Designing a minibinder for ribosomal protein uS11

A tryptophan sits on a strand of bacterial uS11, a protein of the small ribosomal subunit, offering its broad ring to a binder. Here that binder is a 73-residue helical miniprotein.

Target sequence: MARRPRTRRRDRGQVPVGKAYIQSTFNNTIVTLTDPTGNAVAWGSSGTAGFTGSRKSTAFAAQRAGEEAAKKAMEQGMRQVDVYLRGPGAGREAAVRALQSLVYLSRV

Starting binder: PAPPEEKYELQLAAQEIVVELEAKERITPADVARLKRAIQRIADGAGMTVEQQIAKYPIFKAAHIAVIERGEQ

Structure prediction before any mutation:
Amino acid sequence: MARRPRTRRRDRGQVPVGKAYIQSTFNNTIVTLTDPTGNAVAWGSSGTAGFTGSRKSTAFAAQRAGEEAAKKAMEQGMRQVDVYLRGPGAGREAAVRALQSLVYLSRV
Amino acid sequence: PAPPEEKYELQLAAQEIVVELEAKERITPADVARLKRAIQRIADGAGMTVEQQIAKYPIFKAAHIAVIERGEQ
Repeated sequence: MARRPRTRRRDRGQVPVGKAYIQSTFNNTIVTLTDPTGNAVAWGSSGTAGFTGSRKSTAFAAQRAGEEAAKKAMEQGMRQVDVYLRGPGAGREAAVRALQSLVYLSRV
Repeated sequence: PAPPEEKYELQLAAQEIVVELEAKERITPADVARLKRAIQRIADGAGMTVEQQIAKYPIFKAAHIAVIERGEQ
């Protein structure tokens, strides 16, 4: 039975540690996950969450944005992020909680 | 090149435009011009061409190309 190397080869081009930027405004919450140099790896927004009859800035919409971004980043091997919060929107904490459920967070 | 925080600001502005335009049924020439300007600002801040910028940020690639190509036809 042939033995295949299973070391860092699968992580080529992956960034297990990166940054999570959460921009929450009155109109939208956008979650962007980047590598350490600022290149976006994945993102999600409350605008794409599909809400009707509700405000896009709601905590639930922000939670959806964070979950979408985190799932895509985890597919690329991201396991830990430093979180940067911006804006006055009500969805910041919900987006942070969504990220915590999927990746390990470190606050900056 | 721009610092990471400034790169993020420019990327965010373009992301908001992409989200807006993906929801529209029809893309106008003004919409294309707005997106091209946002991408140009990102490229300028990074010290690269627009083509290099689009290739480097794969999460924009499909949406940027589809929107720009539809508007230029």

Every structure and outcome below comes from prediction, not measurement.

At the start, the binder's first helix lies across the target's strands. Binder Y8 rests on target Y21, L12 on target Q23 and I30, and E9 forms a salt bridge with target R86. Binder K7, Q11 and Q15 hydrogen-bond to target T37, G38 and T32 respectively. Binder Y57, in a loop, bonds to target N39, while Q15 and helix 4's I59 touch the target's tryptophan, W43.

Each mutant is made from, and compared with, the best design so far. Mutations are always in the binder, and carry forward only when the mutant ranks higher.

Q: What does Y8->F + E9->Y do in helix 1?

A: Predicted binding is reduced. The mutant loses a hydroxyl and the acid that paired with target R86, but it cannot be placed reliably, so the cause is uncertain.

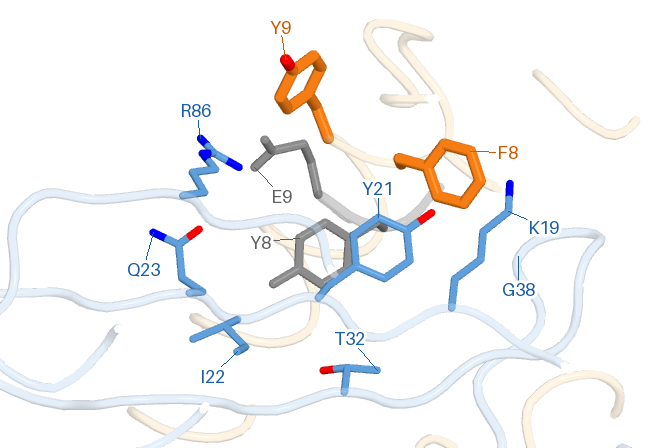
Y8->F + E9->Y near target Y21 and R86, with old side chains gray, new ones orange and target residues blue. The close-ups each come from a single predicted structure, whose polar contacts are dashed; only those that persist from model to model count as bonds in the text.

Q: How about L12->M + K56->Q?

A: It ranks lower, again without a dependable pose. Binder L12 lay against target Q23 and I30, whereas K56 had no lasting contact, making the flexible methionine the likelier suspect.

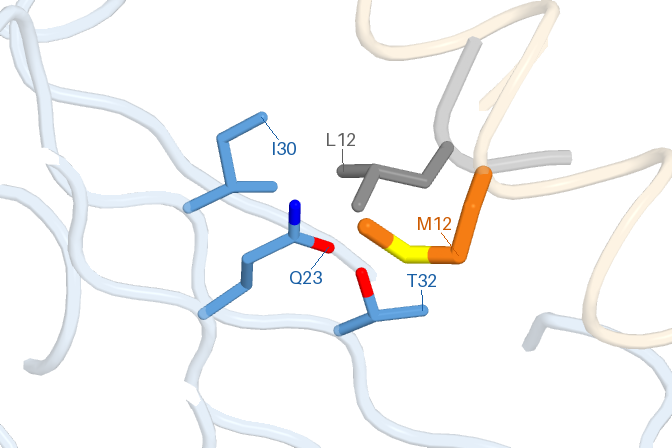
L12->M beside target Q23, I30 and T32.

Q: What follows from E22->Q + A63->E?

A: Predicted binding is improved, and both mutations stay. On helix 4, glutamate reaches where alanine did not, lying against target W43 and forming a salt bridge with target K72. Binder Q22 only grazes target T48, so E63 seems the larger contributor. Binder V18 also settles on target W43.

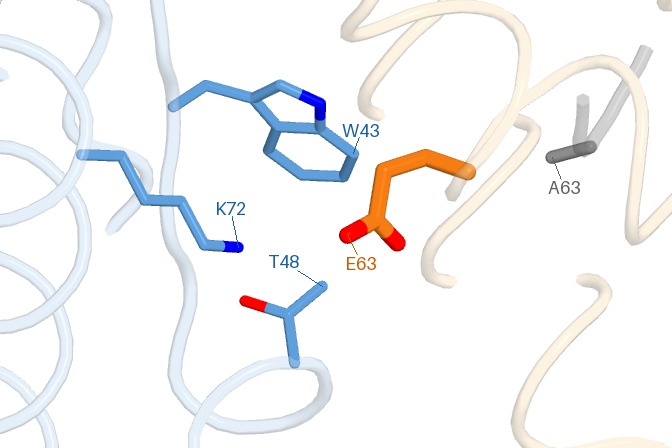
A63->E with target W43, T48 and K72.

Q: How does Q11->H + I59->D fare?

A: It ranks higher and becomes the best design so far. Binder H11 keeps glutamine's contact with target A40 and adds hydrogen bonds to that residue's backbone and to target N39. Binder D59 trades some of isoleucine's packing along target A40 to W43 for a bond to the W43 backbone and a salt bridge with target K72. Either set of polar contacts could be responsible.

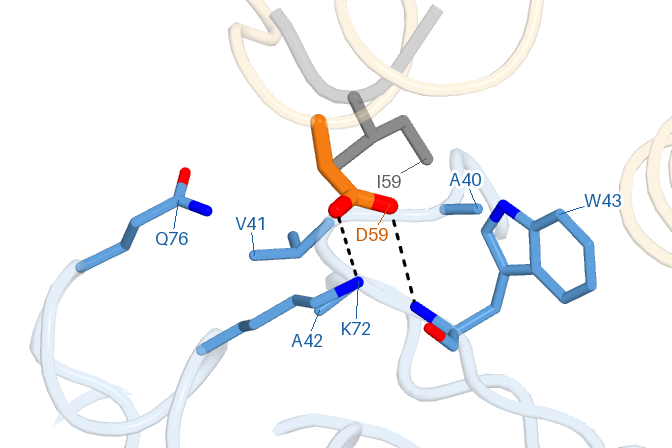
I59->D near target A42, W43 and K72.

Q: What happens with Y8->R + H11->Q?

A: Predicted binding is greatly reduced. Arginine keeps tyrosine's contact with target Y21 but loses target T32. Glutamine bonds to the backbone of target G38 in place of histidine's bonds to target N39 and A40. Losing either ring may matter.

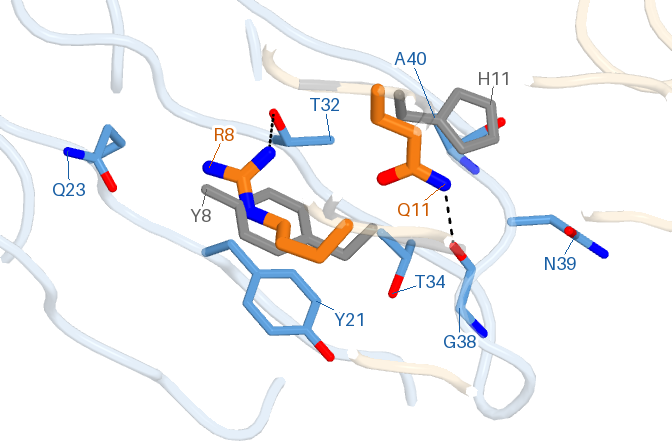
Y8->R + H11->Q among target Y21, G38, N39 and A40.

Q: And L12->K + Y57->L?

A: This is a far poorer predicted binder. Lysine loses leucine's contact with target I30, a greasy residue that probably suits a charge poorly. Binder L57 cannot make tyrosine's hydrogen bond to target D35, and D59 parts from target K72, although F60 gains packing.

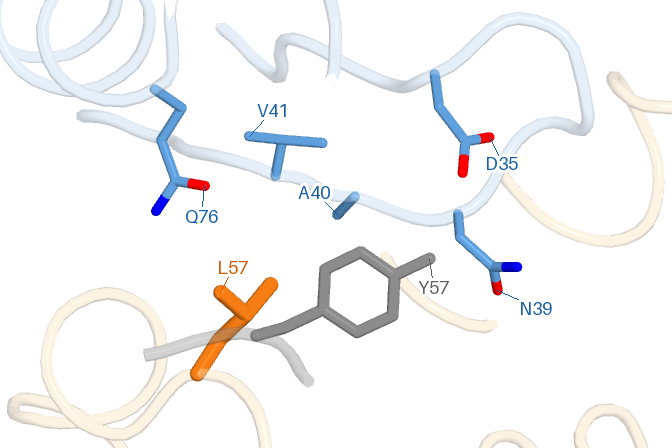
Y57->L near target D35, N39 and A40.

Q: Where does K7->E + E9->M + H11->E land?

A: Far lower, with no trustworthy placement on the target. The old side chains held the target's T37 to A40 loop and its R86, so several polar attachments change at once.

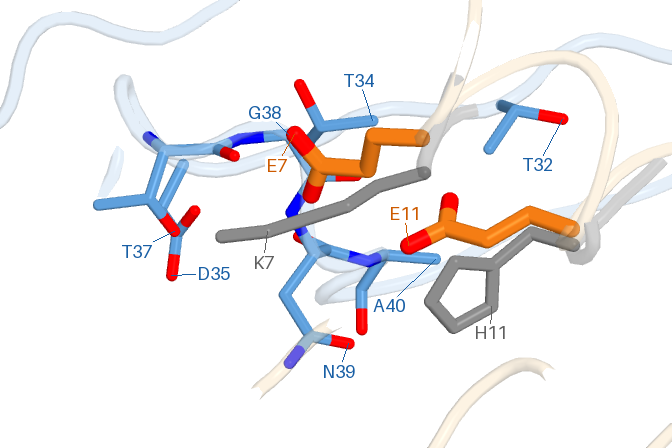
K7->E + H11->E, laid onto the earlier design's pose, near target D35, T37 and N39.

Q: What comes of Y8->W + V19->I + H64->F?

A: A better predicted binder, so all three are kept. Binder W8 retains target Y21 and exchanges target T32 for Q23 and R86. Binder I19 stays on target W43 while moving from target G47 to I30 and S45, and F64 replaces histidine against that same tryptophan. Larger nonpolar surfaces plausibly fit the strands better, though the credit is shared.

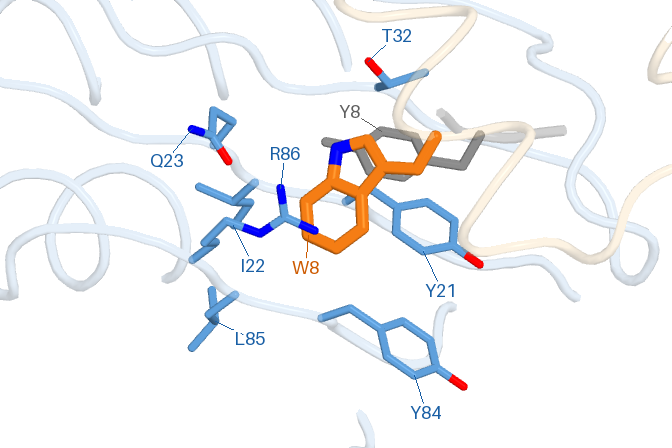
Y8->W among target Y21, Q23 and R86.

Q: How does W8->F + D59->E + E63->M compare?

A: It ranks far lower. The smaller ring no longer reaches target Q23, and methionine touches target W43 but cannot form glutamate's salt bridge with target K72. New packing by binder E59 on target V41 and A42 apparently does not compensate.

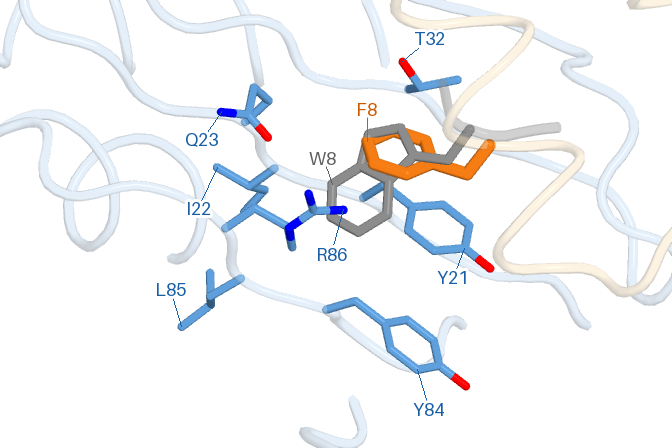
W8->F beside target Y21, Q23 and R86.

Q: What about W8->Y + E16->T + M48->H?

A: Predicted binding is sharply reduced. Tyrosine covers target Y21 and T32, leaving target Q23 and R86. Binder positions 16 and 48 were marginal already, which points toward the ring, but the links from binder K7 to target N39 and binder E63 to target K72 also disappear.

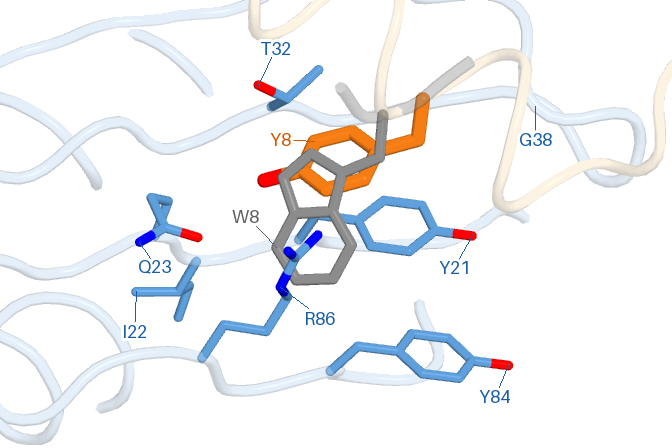
W8->Y with target Y21, T32 and R86.

Q: What does L12->I + A23->G + K61->F do?

A: Predicted binding is improved, and all three carry forward. Their contacts do not explain why: isoleucine meets target Q23 and I30 as leucine did, and the other two positions make no consistent contact. Elsewhere, binder Y57 spreads onto target V15, D35 and A40 while losing a hydrogen bond to target N39, suggesting a subtle repositioning.

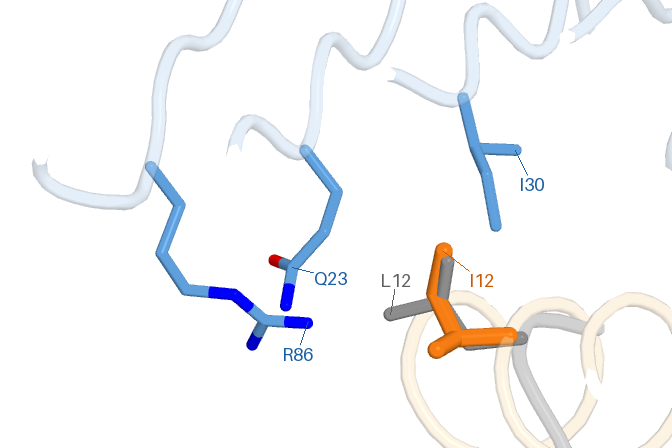
L12->I near target Q23 and I30.

Q: How does K7->E + Y57->W + E63->R turn out?

A: It is a much poorer predicted binder. Glutamate loses lysine's hydrogen bonds to target T37 and N39, and tryptophan loses tyrosine's bond to target D35. Arginine pairs with target E68 instead of K72. Binder F60 also loses its backbone bond with target V41, so the disruption is widespread.

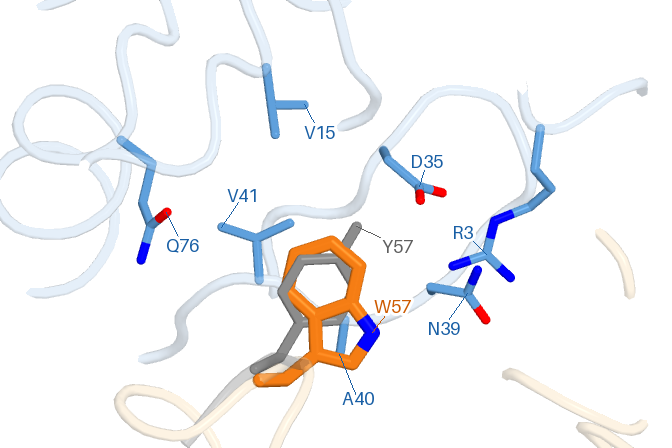
Y57->W among target V15, D35, N39 and V41.

Q: And P4->I + F60->L + E63->R?

A: This ranks lower. Binder F60 lay along target A40 through W43, but leucine's packing is confined to target A40. Binder R63 pairs with target E68 while sitting near the target's positive K72. These changes may outweigh the contacts binder I4 adds with target Y21, T37 and G38.

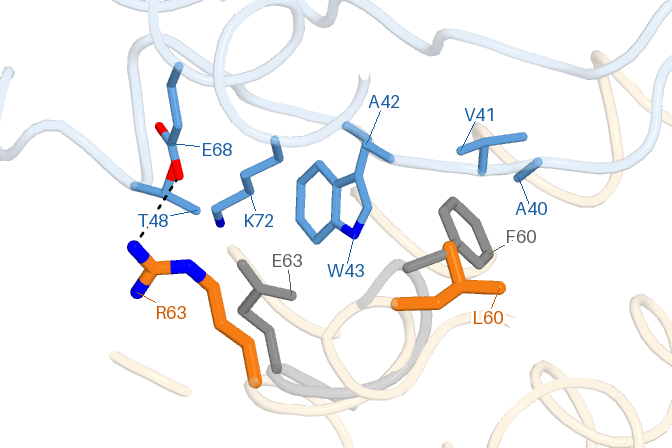
F60->L + E63->R near target A40, W43, E68 and K72.

Q: What results from W8->H + D59->T + F61->Y?

A: Predicted binding is essentially unchanged. Histidine keeps target Y21 and bonds to target Q23, giving up tryptophan's contacts with target Y84 and R86. Binder D59, by now near the target's acidic E75, becomes a threonine bonded to target Q76. Binder E5 takes over E9's salt bridge, and Y61 stays out of contact. Gains and losses may cancel.

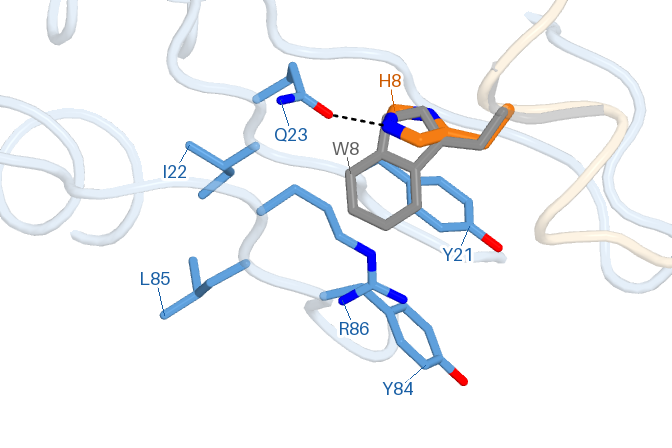
W8->H beside target Y21, Q23, Y84 and R86.

Q: How does I12->F + F64->M do?

A: It ranks about level. Phenylalanine covers target Q23 and I30 as isoleucine did, while methionine only brushes target W43. The binder's ring at 64 looks dispensable.

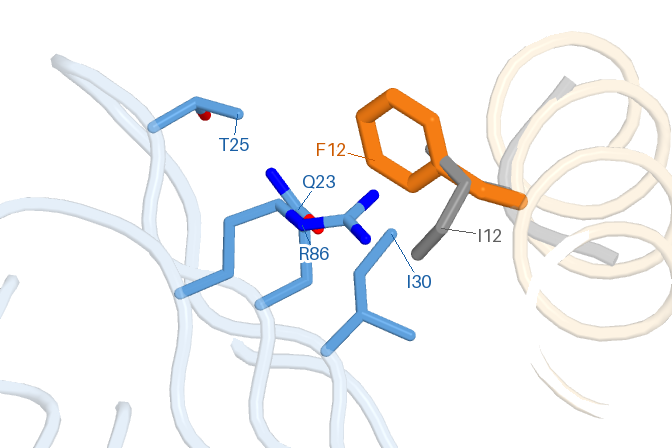
I12->F with target Q23, T25 and I30.

Q: What happens with E63->K + F64->Q?

A: Predicted binding stays about the same. Lysine still lies on target W43 and switches the salt bridge from target K72 to E68, while glutamine largely lets go of the tryptophan. With both charges nearby on the target, binder position 63 can apparently use either.

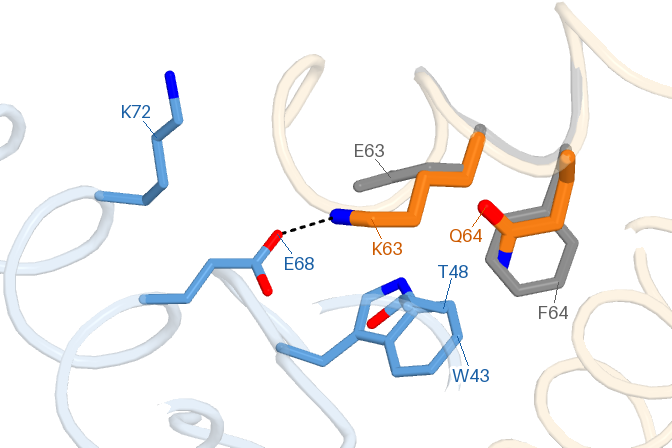
E63->K + F64->Q near target W43, E68 and K72.

Q: What about W8->Y + D59->T + F64->H?

A: Predicted binding is reduced. Tyrosine loses target Y84, threonine again bonds to target Q76, and histidine stays on target W43. Since T59 and other replacements at 64 appeared in mutants that ranked level, tyrosine is the leading suspect.

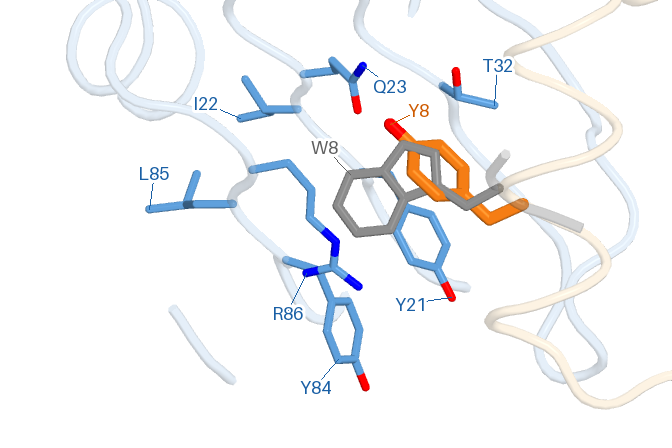
W8->Y beside target Y21, Y84 and R86.

Q: Where does W8->Y + Q15->A + F64->H rank?

A: Far lower. Alanine still touches target I30 and W43 but cannot make glutamine's hydrogen bond to target T32. That may contribute, though tyrosine also leaves target Y84 and R86, and binder Y57 loses target D35. Histidine keeps target W43.

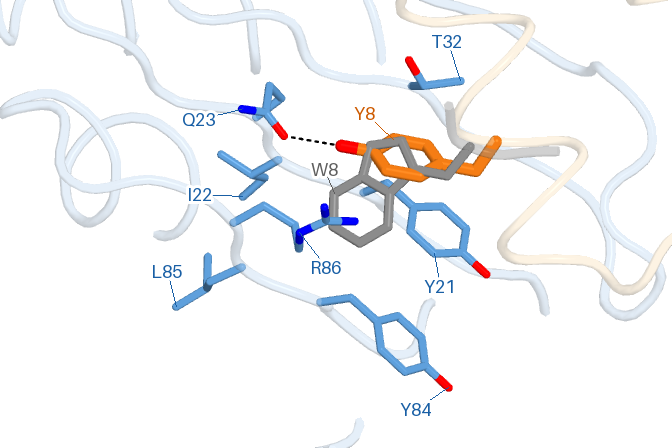
W8->Y among target Y21, T32, Y84 and R86.

Q: What does W8->Y + H11->Q + Q15->M give?

A: A poorer predicted binder. Tyrosine trades target Y84 and R86 for target T32 and Q23, and methionine touches target T32 without the hydrogen bond. Binder Q11 adds bonds to the backbone of target G38 and A40, seemingly too little to compensate.

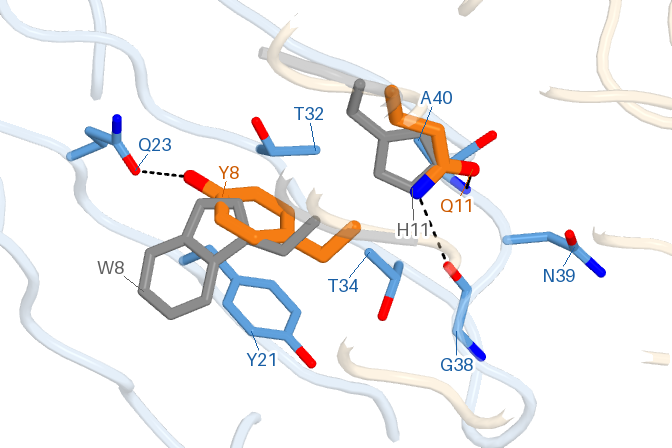
W8->Y + H11->Q near target Y21, Q23, G38 and A40.

The best design overall carries Y8->W + Q11->H + L12->I + V19->I + E22->Q + A23->G + I59->D + K61->F + A63->E + H64->F. It ranks far higher than the start, with a confidently predicted interface.

Final binder: PAPPEEKWELHIAAQEIVIELQGKERITPADVARLKRAIQRIADGAGMTVEQQIAKYPDFFAEFIAVIERGEQ

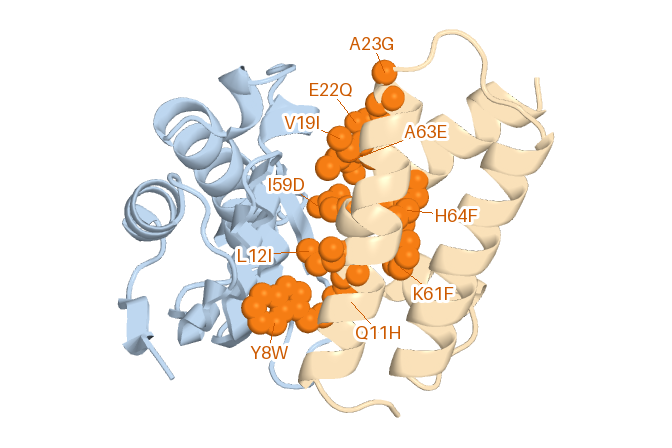
The final complex, with the target pale blue, the binder pale orange and side chains that differ from the start as orange spheres.

So what does uS11 want? Along binder helix 1, the predictions favor tryptophan at 8 across target Y21, Y84 and R86, and hydrophobic side chains at 12, 18 and 19 over target I30 and W43. Polar partners accompany them: binder K7 and H11 at the target's T37 to A40 loop, Q15 bonded to target T32, and an acid facing target R86.

Farther along the binder, they favor Y57 bonded to target D35, F60 lying along target A40 to W43, and a long charged residue at 63, glutamate or lysine, that touches target W43 and makes a salt bridge. Binder positions 59 and 64 appear more forgiving.

The predictions argue against tyrosine, phenylalanine or arginine at binder position 8, glutamate at 7, lysine at 12, methionine or arginine at 63, and replacing Q15, Y57 or F60. Each of those changes came with others, so the individual warnings remain inferences.